# A nanobody against SseB, swap by swap

The starting design was a nanobody that lay across a strand and a neighbouring helix of the bacterial protein SseB, using all three CDRs and some framework. All structures and binding effects described here were computed, and none has been tested by experiment.

Target sequence: MADILPVQEVMIEQGSALLLSVPENKPDAVLDALTGVFKQHKPVRRAFWVMAAEKNNTVPDEPVLLIVLELNEEQEVDTVIRQAAEAAMEHLADGEHIDFCLLNPDENDGLTHFLTQHTQAFYQRRLGGWLRNAIPVTEA

Starting nanobody: EVQLVESGGGLVQAGESLRLSCAASGSRYFMTESGWYRQPPGKQREGVAAIIYYPDEEYAESVKGRFAISKANAKNTVYLQMNSLRPEDTAVYYCKVRRLNRDYWGQGTQVTVSS

Modelled complex:
Amino acid sequence: MADILPVQEVMIEQGSALLLSVPENKPDAVLDALTGVFKQHKPVRRAFWVMAAEKNNTVPDEPVLLIVLELNEEQEVDTVIRQAAEAAMEHLADGEHIDFCLLNPDENDGLTHFLTQHTQAFYQRRLGGWLRNAIPVTEA
Amino acid sequence: EVQLVESGGGLVQAGESLRLSCAASGSRYFMTESGWYRQPPGKQREGVAAIIYYPDEEYAESVKGRFAISKANAKNTVYLQMNSLRPEDTAVYYCKVRRLNRDYWGQGTQVTVSS
Repeated sequence: MADILPVQEVMIEQGSALLLSVPENKPDAVLDALTGVFKQHKPVRRAFWVMAAEKNNTVPDEPVLLIVLELNEEQEVDTVIRQAAEAAMEHLADGEHIDFCLLNPDENDGLTHFLTQHTQAFYQRRLGGWLRNAIPVTEA
Repeated sequence: EVQLVESGGGLVQAGESLRLSCAASGSRYFMTESGWYRQPPGKQREGVAAIIYYPDEEYAESVKGRFAISKANAKNTVYLQMNSLRPEDTAVYYCKVRRLNRDYWGQGTQVTVSS
């Protein structure tokens, strides 16, 4: 089960704020489908999930499943997002929504800070995996 | 708050093309639903083209085959390519971007097509 976190307010660009939460029920079917897609795309390094809403001063918005990608090849972004959205839609109920954004590398960004401090990536490409396969292991 | 800046409008003759751009401010990218709307003189705002769900695109019947919507997610920019323009395409064009469950609207850019 995912850790339950109460709603947290974080600051993002230009004074904007998001309301973030990690509910008890993890959307495993969606996350598994997304993991299948991300494994096929080397530029995807990590992926995080969170329930997010824009903070507003009137009526609270309904939270949306937000997938945040650490992706280091600009030209791959559109292809990855398209395939991820297609895979996810097969596992979303009517009225459920998913959104995507890129992980802001600025450590002071409130969303980046929340995800890296209070959650764990549901997908992480292993660093050096290709190196281990290419270099023979000798017994000591 | 997300701010949208449209550009690319202007005065053209029938049969010509224009490309509208809509850039979202800030460093955060939300790869979300987006679209173009227009308000012809003296009429209500109407939908023109939209990206509803990846990869689904929808168009108003009057622009199918002539207009194409696209998005450059890394630039946080939405485009509308308008080909074979007609005088009835004259309008103020607005972009709309949905971030999470909230819609944001641009200020609009004037497109005028003379016969």

Numbering is sequential along each chain and follows no antibody scheme. CDR1 sat against target C101 and L102, with binder R28 salt-bridged to target D109. CDR2 covered the target helix from I81 to M89. In CDR3, R99 paired with target E13 and E54, while L100 nestled beside target V64 and hydrogen-bonded through its backbone to target D99. This design was the first reference.

## R28E/P55E/R99Y

Basically, R28E/P55E/R99Y pushed predicted binding downward. Binder E28 sat near target E13 and D109, and binder E55 near target E86, all negatively charged. Binder Y99 touched target L66 and D99 but gave up the salt bridges to target E13 and E54. Making the binder more negative probably suited this acidic surface poorly.

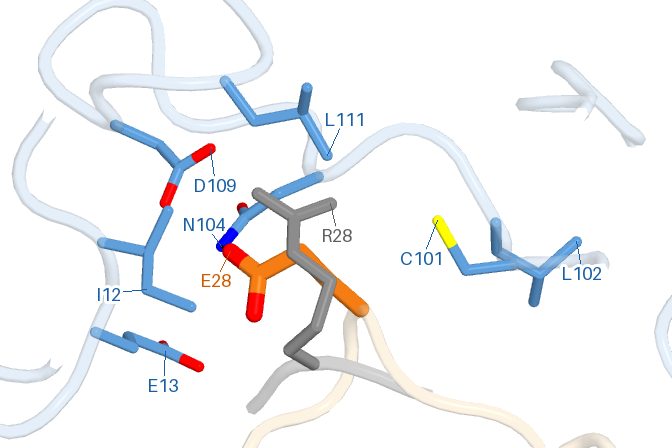
R28E near target E13, N104 and D109, with the old side chain gray, the new one orange and target residues blue. Throughout, dashed lines are the polar contacts of just the one model drawn; the text goes by what most predictions agree on, which may be fewer bonds.

## R28Y/L100Y

For R28Y/L100Y, predicted binding was far lower. Binder Y28 replaced the salt bridge to target D109 with a hydrogen bond. Binder Y100 kept its backbone bond to target D99 but left target A53 and V64 for L18 and L66. The ring may have fitted the leucine's site badly, though neither swap was tested alone.

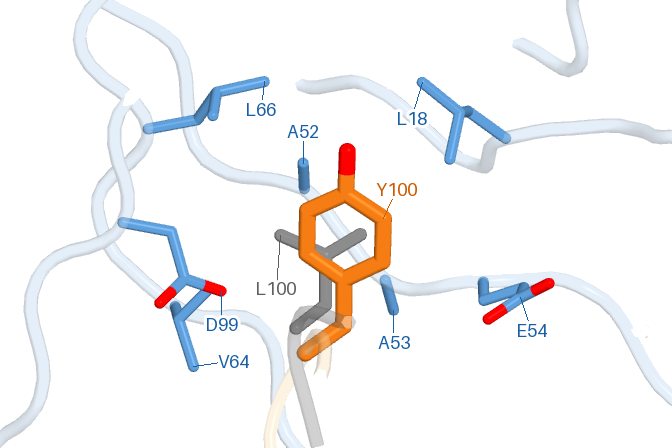
L100Y among target L18, A53, V64, L66 and D99.

## F30K/L100Y

The F30K/L100Y variant, set against the reference, was predicted to be a much weaker binder. Binder F30 had rested on target L66 and C101, whereas K30 lay against target V77, I81 and L102 and formed a backbone bond with target F100. A charge in such nonpolar surroundings was probably costly, and binder Y100 again lost target V64.

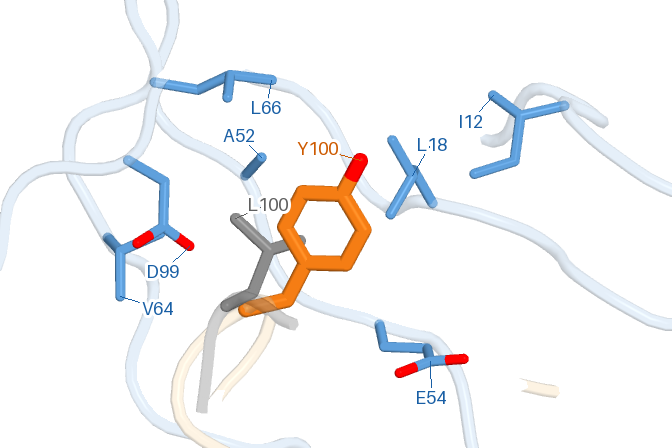
L100Y beside target L18, E54, V64 and L66.

## R28G/N101R

For predicted binding, R28G/N101R was beneficial, and this design became the reference. Binder G28 gave up the salt bridge to target D109 and only grazed target C101 and L102. Binder R101 kept the asparagine's bond to the target E62 backbone and added hydrogen bonds to target H97 and the P63 backbone. Either that longer reach or the removal of bulk from CDR1 could explain the gain.

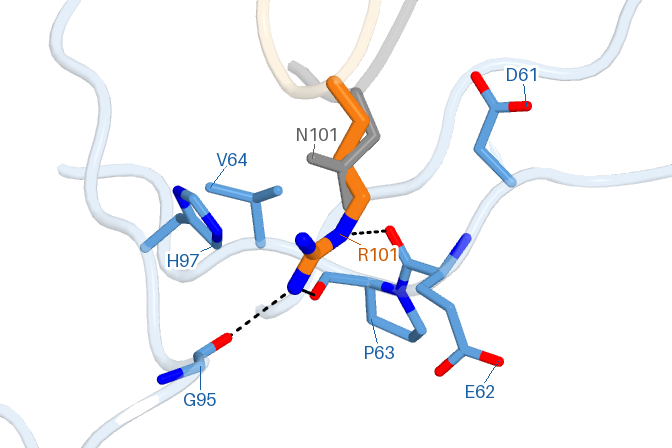
N101R beside target E62, P63, V64 and H97.

## F30I/T32S

F30I/T32S pushed predicted binding upward, and both swaps were carried forward. In the reference, binder F30 had settled into a backbone bond with target F100. Isoleucine kept that bond and traded target V77 and C101 for I81. Binder T32 had leaned on target D99, which serine only brushed. Nearby, binder G28 gained a backbone bond with target L102, and binder Y29 a hydrogen bond to target D99. The smaller side chains may have let CDR1 lie better along the strand.

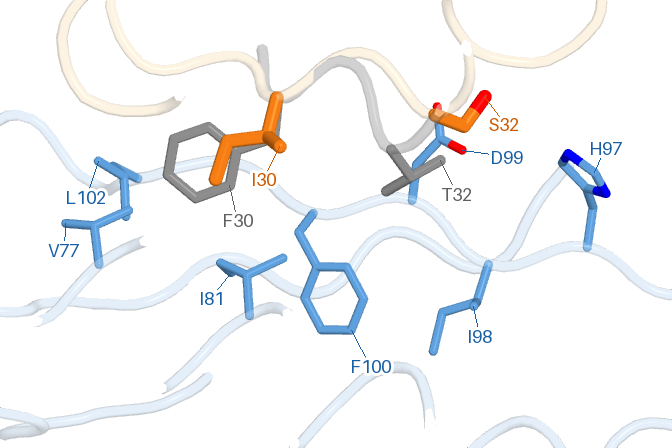
F30I/T32S with target I81, D99, F100 and L102.

## Y29F/I52L/P55V

For Y29F/I52L/P55V, modelled binding was higher, making this design the reference. Without its hydroxyl, binder F29 left target D99 and gathered target L18, L66 and C101 around it, a nonpolar setting suited to phenylalanine. Binder V55 rested on target R82, which proline had only skimmed. Binder position 52 made no lasting contact before or after. Binder S27 also gained a hydrogen bond to target E13, and binder Y53 to the target A85 backbone. No single swap could be credited.

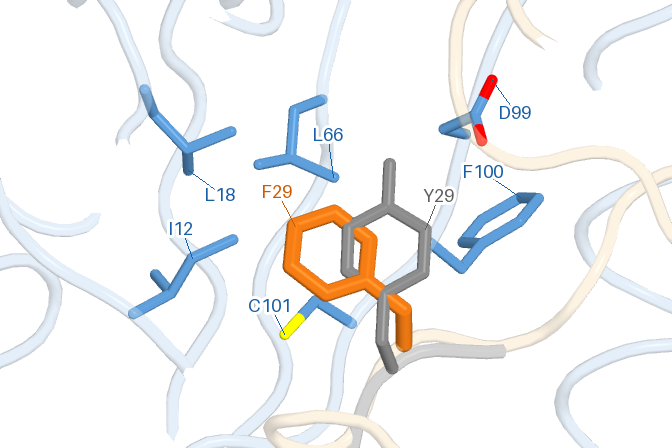
Y29F among target L18, L66, D99 and C101.

## G28N/R102H

The G28N/R102H variant was predicted to bind about as well as the reference, which was retained. Binder N28 kept the backbone pairing with target L102 and added a side-chain bond there. Binder H102 exchanged the salt bridge to target D61 for a hydrogen bond, and binder S27 lost its bond to target E13. These changes may have balanced out.

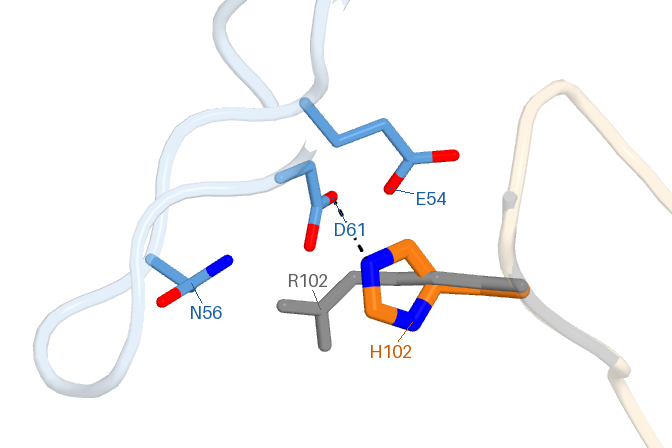
R102H beside target E54, N56 and D61.

## Y53N/R101G

For computed binding, Y53N/R101G was roughly neutral, and the reference stood. Binder Y53 had spanned target A85, M89, L92 and I98, but asparagine reached only M89. Binder G101 lost the arginine's hold on target D61 through V64. The contacts did not explain why these losses cost so little.

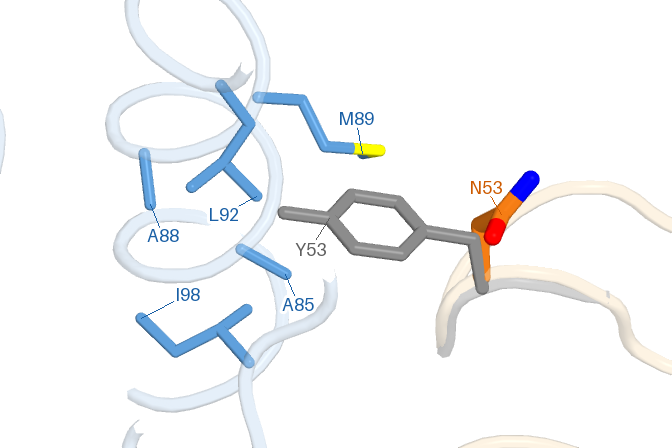
Y53N near target A85, M89, L92 and I98.

## S27I/Y54M

S27I/Y54M moved predicted binding downward. Binder I27 touched target I12 and bonded to target E13 through its backbone instead of its side chain. Binder M54 lost the tyrosine's contact with target I81 and its hydrogen bond to the target I98 backbone. Neighbouring Y53 lost its bonds to target A85 and M89, suggesting that CDR2 had loosened from the helix.

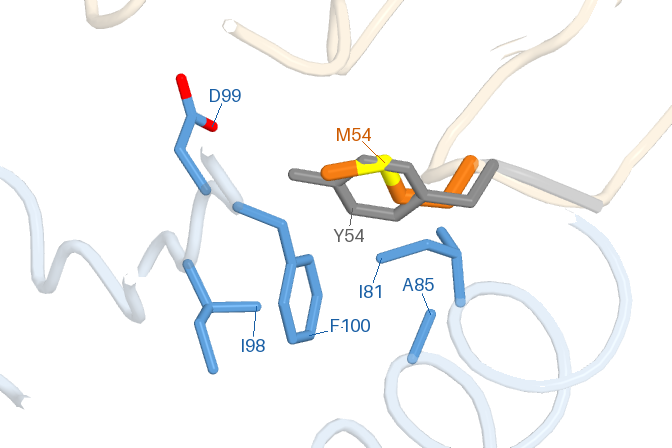
Y54M among target I81, A85, I98 and F100.

## G28W/R99Y

For G28W/R99Y, expected binding was lower. Binder W28 preserved the backbone bond with target L102 and added contact with target N104 and D109, but binder I30 slipped off target L102. Binder Y99 scarcely reached target D99 and forfeited the salt bridges to target E13 and E54, a plausible source of the decline.

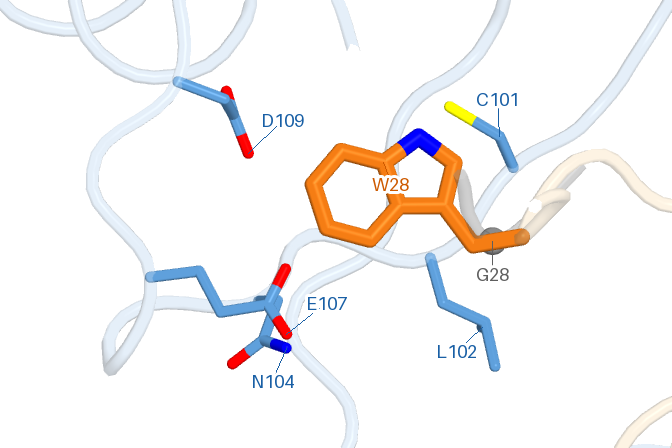
G28W beside target L102, N104 and D109.

## F29W/R102K

Set against the reference, F29W/R102K was a roughly equivalent binder in the prediction and was not adopted. Binder W29 kept the phenylalanine's partners and added target I12, so this site apparently had room for a larger ring. Binder K102 touched target D61 without the arginine's salt bridge and lost target E54 and N56.

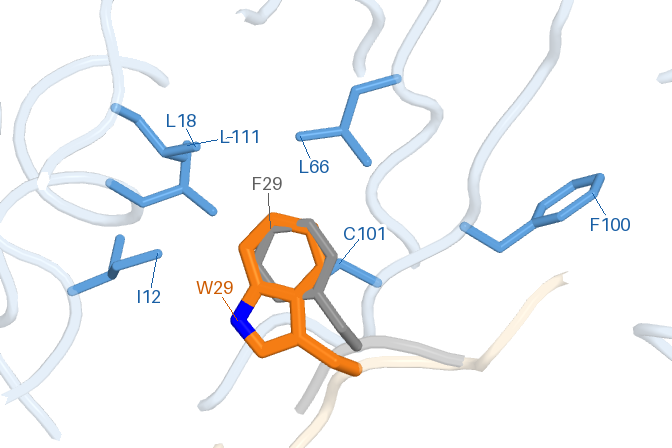
F29W among target I12, L18, L66 and C101.

## F29R/V55E

For predicted binding, F29R/V55E was strongly detrimental. Binder R29 abandoned target L18 and L66 for a salt bridge to target D109 and a hydrogen bond to target T112. It also took over the backbone pairing with target L102 from binder G28. Binder E55 hardly met target R82, despite their opposite charges. The new polar bonds apparently could not repay the lost nonpolar contact.

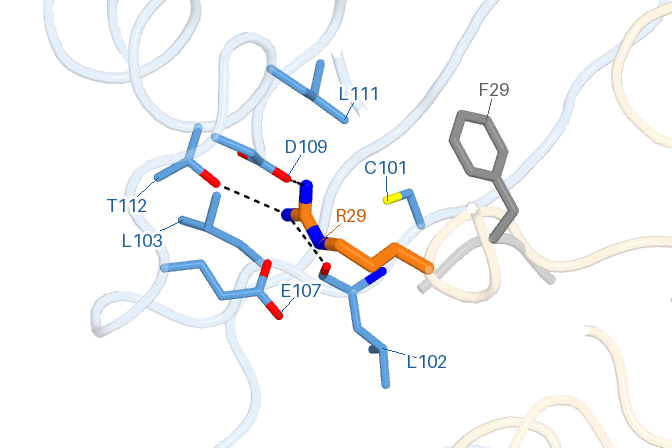
F29R near target C101, L102, D109 and T112.

## G28W/Y54W/R102N

Basically, G28W/Y54W/R102N drove modelled binding down. Binder W28 added contact with target N104. Binder W54 spread over target I98 and D99 but lost the hydrogen bond to I98, and binder Y53 again lost its bonds to the helix. Binder N102 reduced the salt bridge with target D61 to a hydrogen bond. The resemblance to the Y54M design pointed to CDR2 without isolating it.

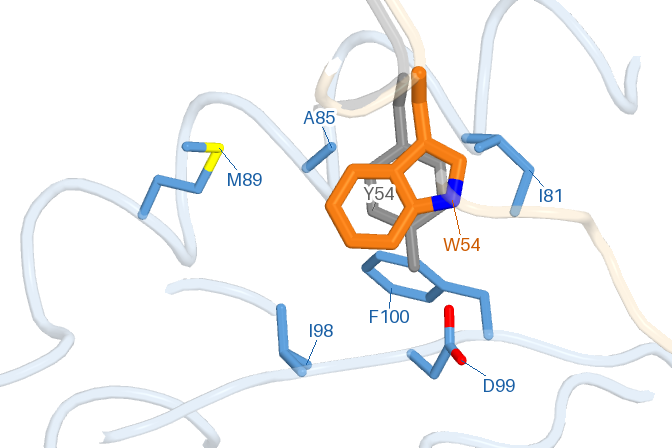
Y54W among target I81, A85, I98, D99 and F100.

## R99Y/L100W

For R99Y/L100W, computed binding was far lower. Binder Y99 lost the salt bridges to target E13 and E54 and found no stable partner. Binder W100 added target L18 and A52 but lost its backbone bonds to target H97 and D99. The extra bulk seemed a poor substitute for CDR3's polar anchors.

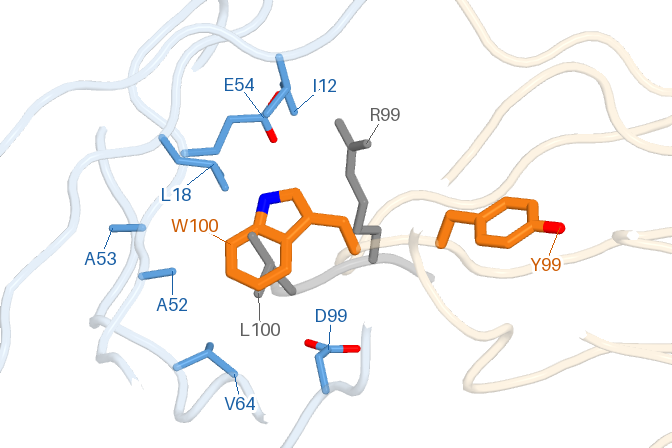
R99Y/L100W with target L18, A52, E54, V64 and D99.

## F29L/L100Y

The F29L/L100Y variant was predicted to be a weaker binder than the reference. Binder L29 lost target L18 and only brushed target L66 and C101. Binder Y100 reached target L18 and L66 instead, but shed its backbone bonds to target H97 and D99. Both loops probably sat less securely.

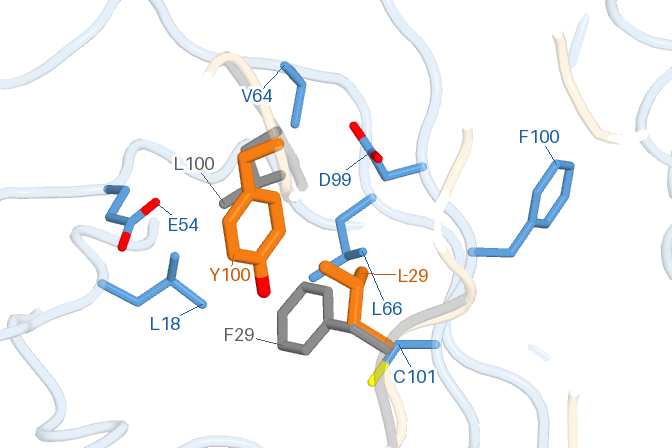
F29L/L100Y with target L18, L66, D99 and C101.

## The final design and what SseB wants

The best design carried R28G/Y29F/F30I/T32S/I52L/P55V/N101R. It was predicted to bind far better than the start, with a confidently modelled interface.

Final nanobody: EVQLVESGGGLVQAGESLRLSCAASGSGFIMSESGWYRQPPGKQREGVAAILYYVDEEYAESVKGRFAISKANAKNTVYLQMNSLRPEDTAVYYCKVRRLRRDYWGQGTQVTVSS

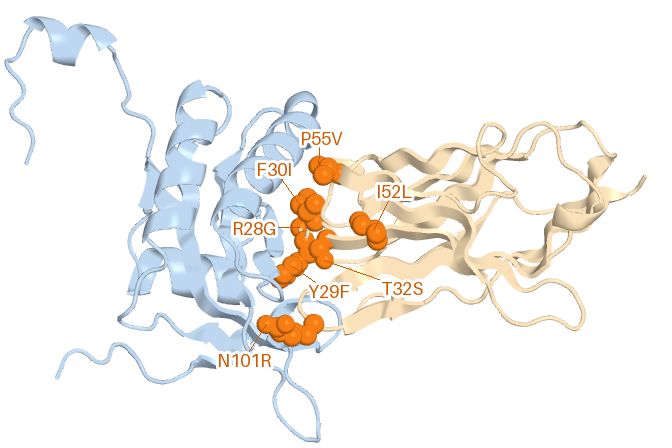
The final complex, with the target pale blue, the binder pale orange and side chains that differ from the start as orange spheres.

Because swaps always came in groups, the preferences at each position are inferences. In CDR1, the predictions favored backbone pairing with target F100 and L102, supported by a small residue at binder position 28 and isoleucine at 30. Binder position 29 did best with phenylalanine or tryptophan against target L18, L66 and C101. In CDR2, they favored Y54, with its ring on the helix and a hydrogen bond to target I98. In CDR3, they favored R99 facing target E13 and E54, and the compact L100 beside target V64. Binder positions 53, 101 and 102 appeared more tolerant.

The predictions argued against acidic residues at binder positions 28 and 55, positive charges at 29 and 30, aromatic rings at 28, 99 and 100, and methionine or tryptophan at 54.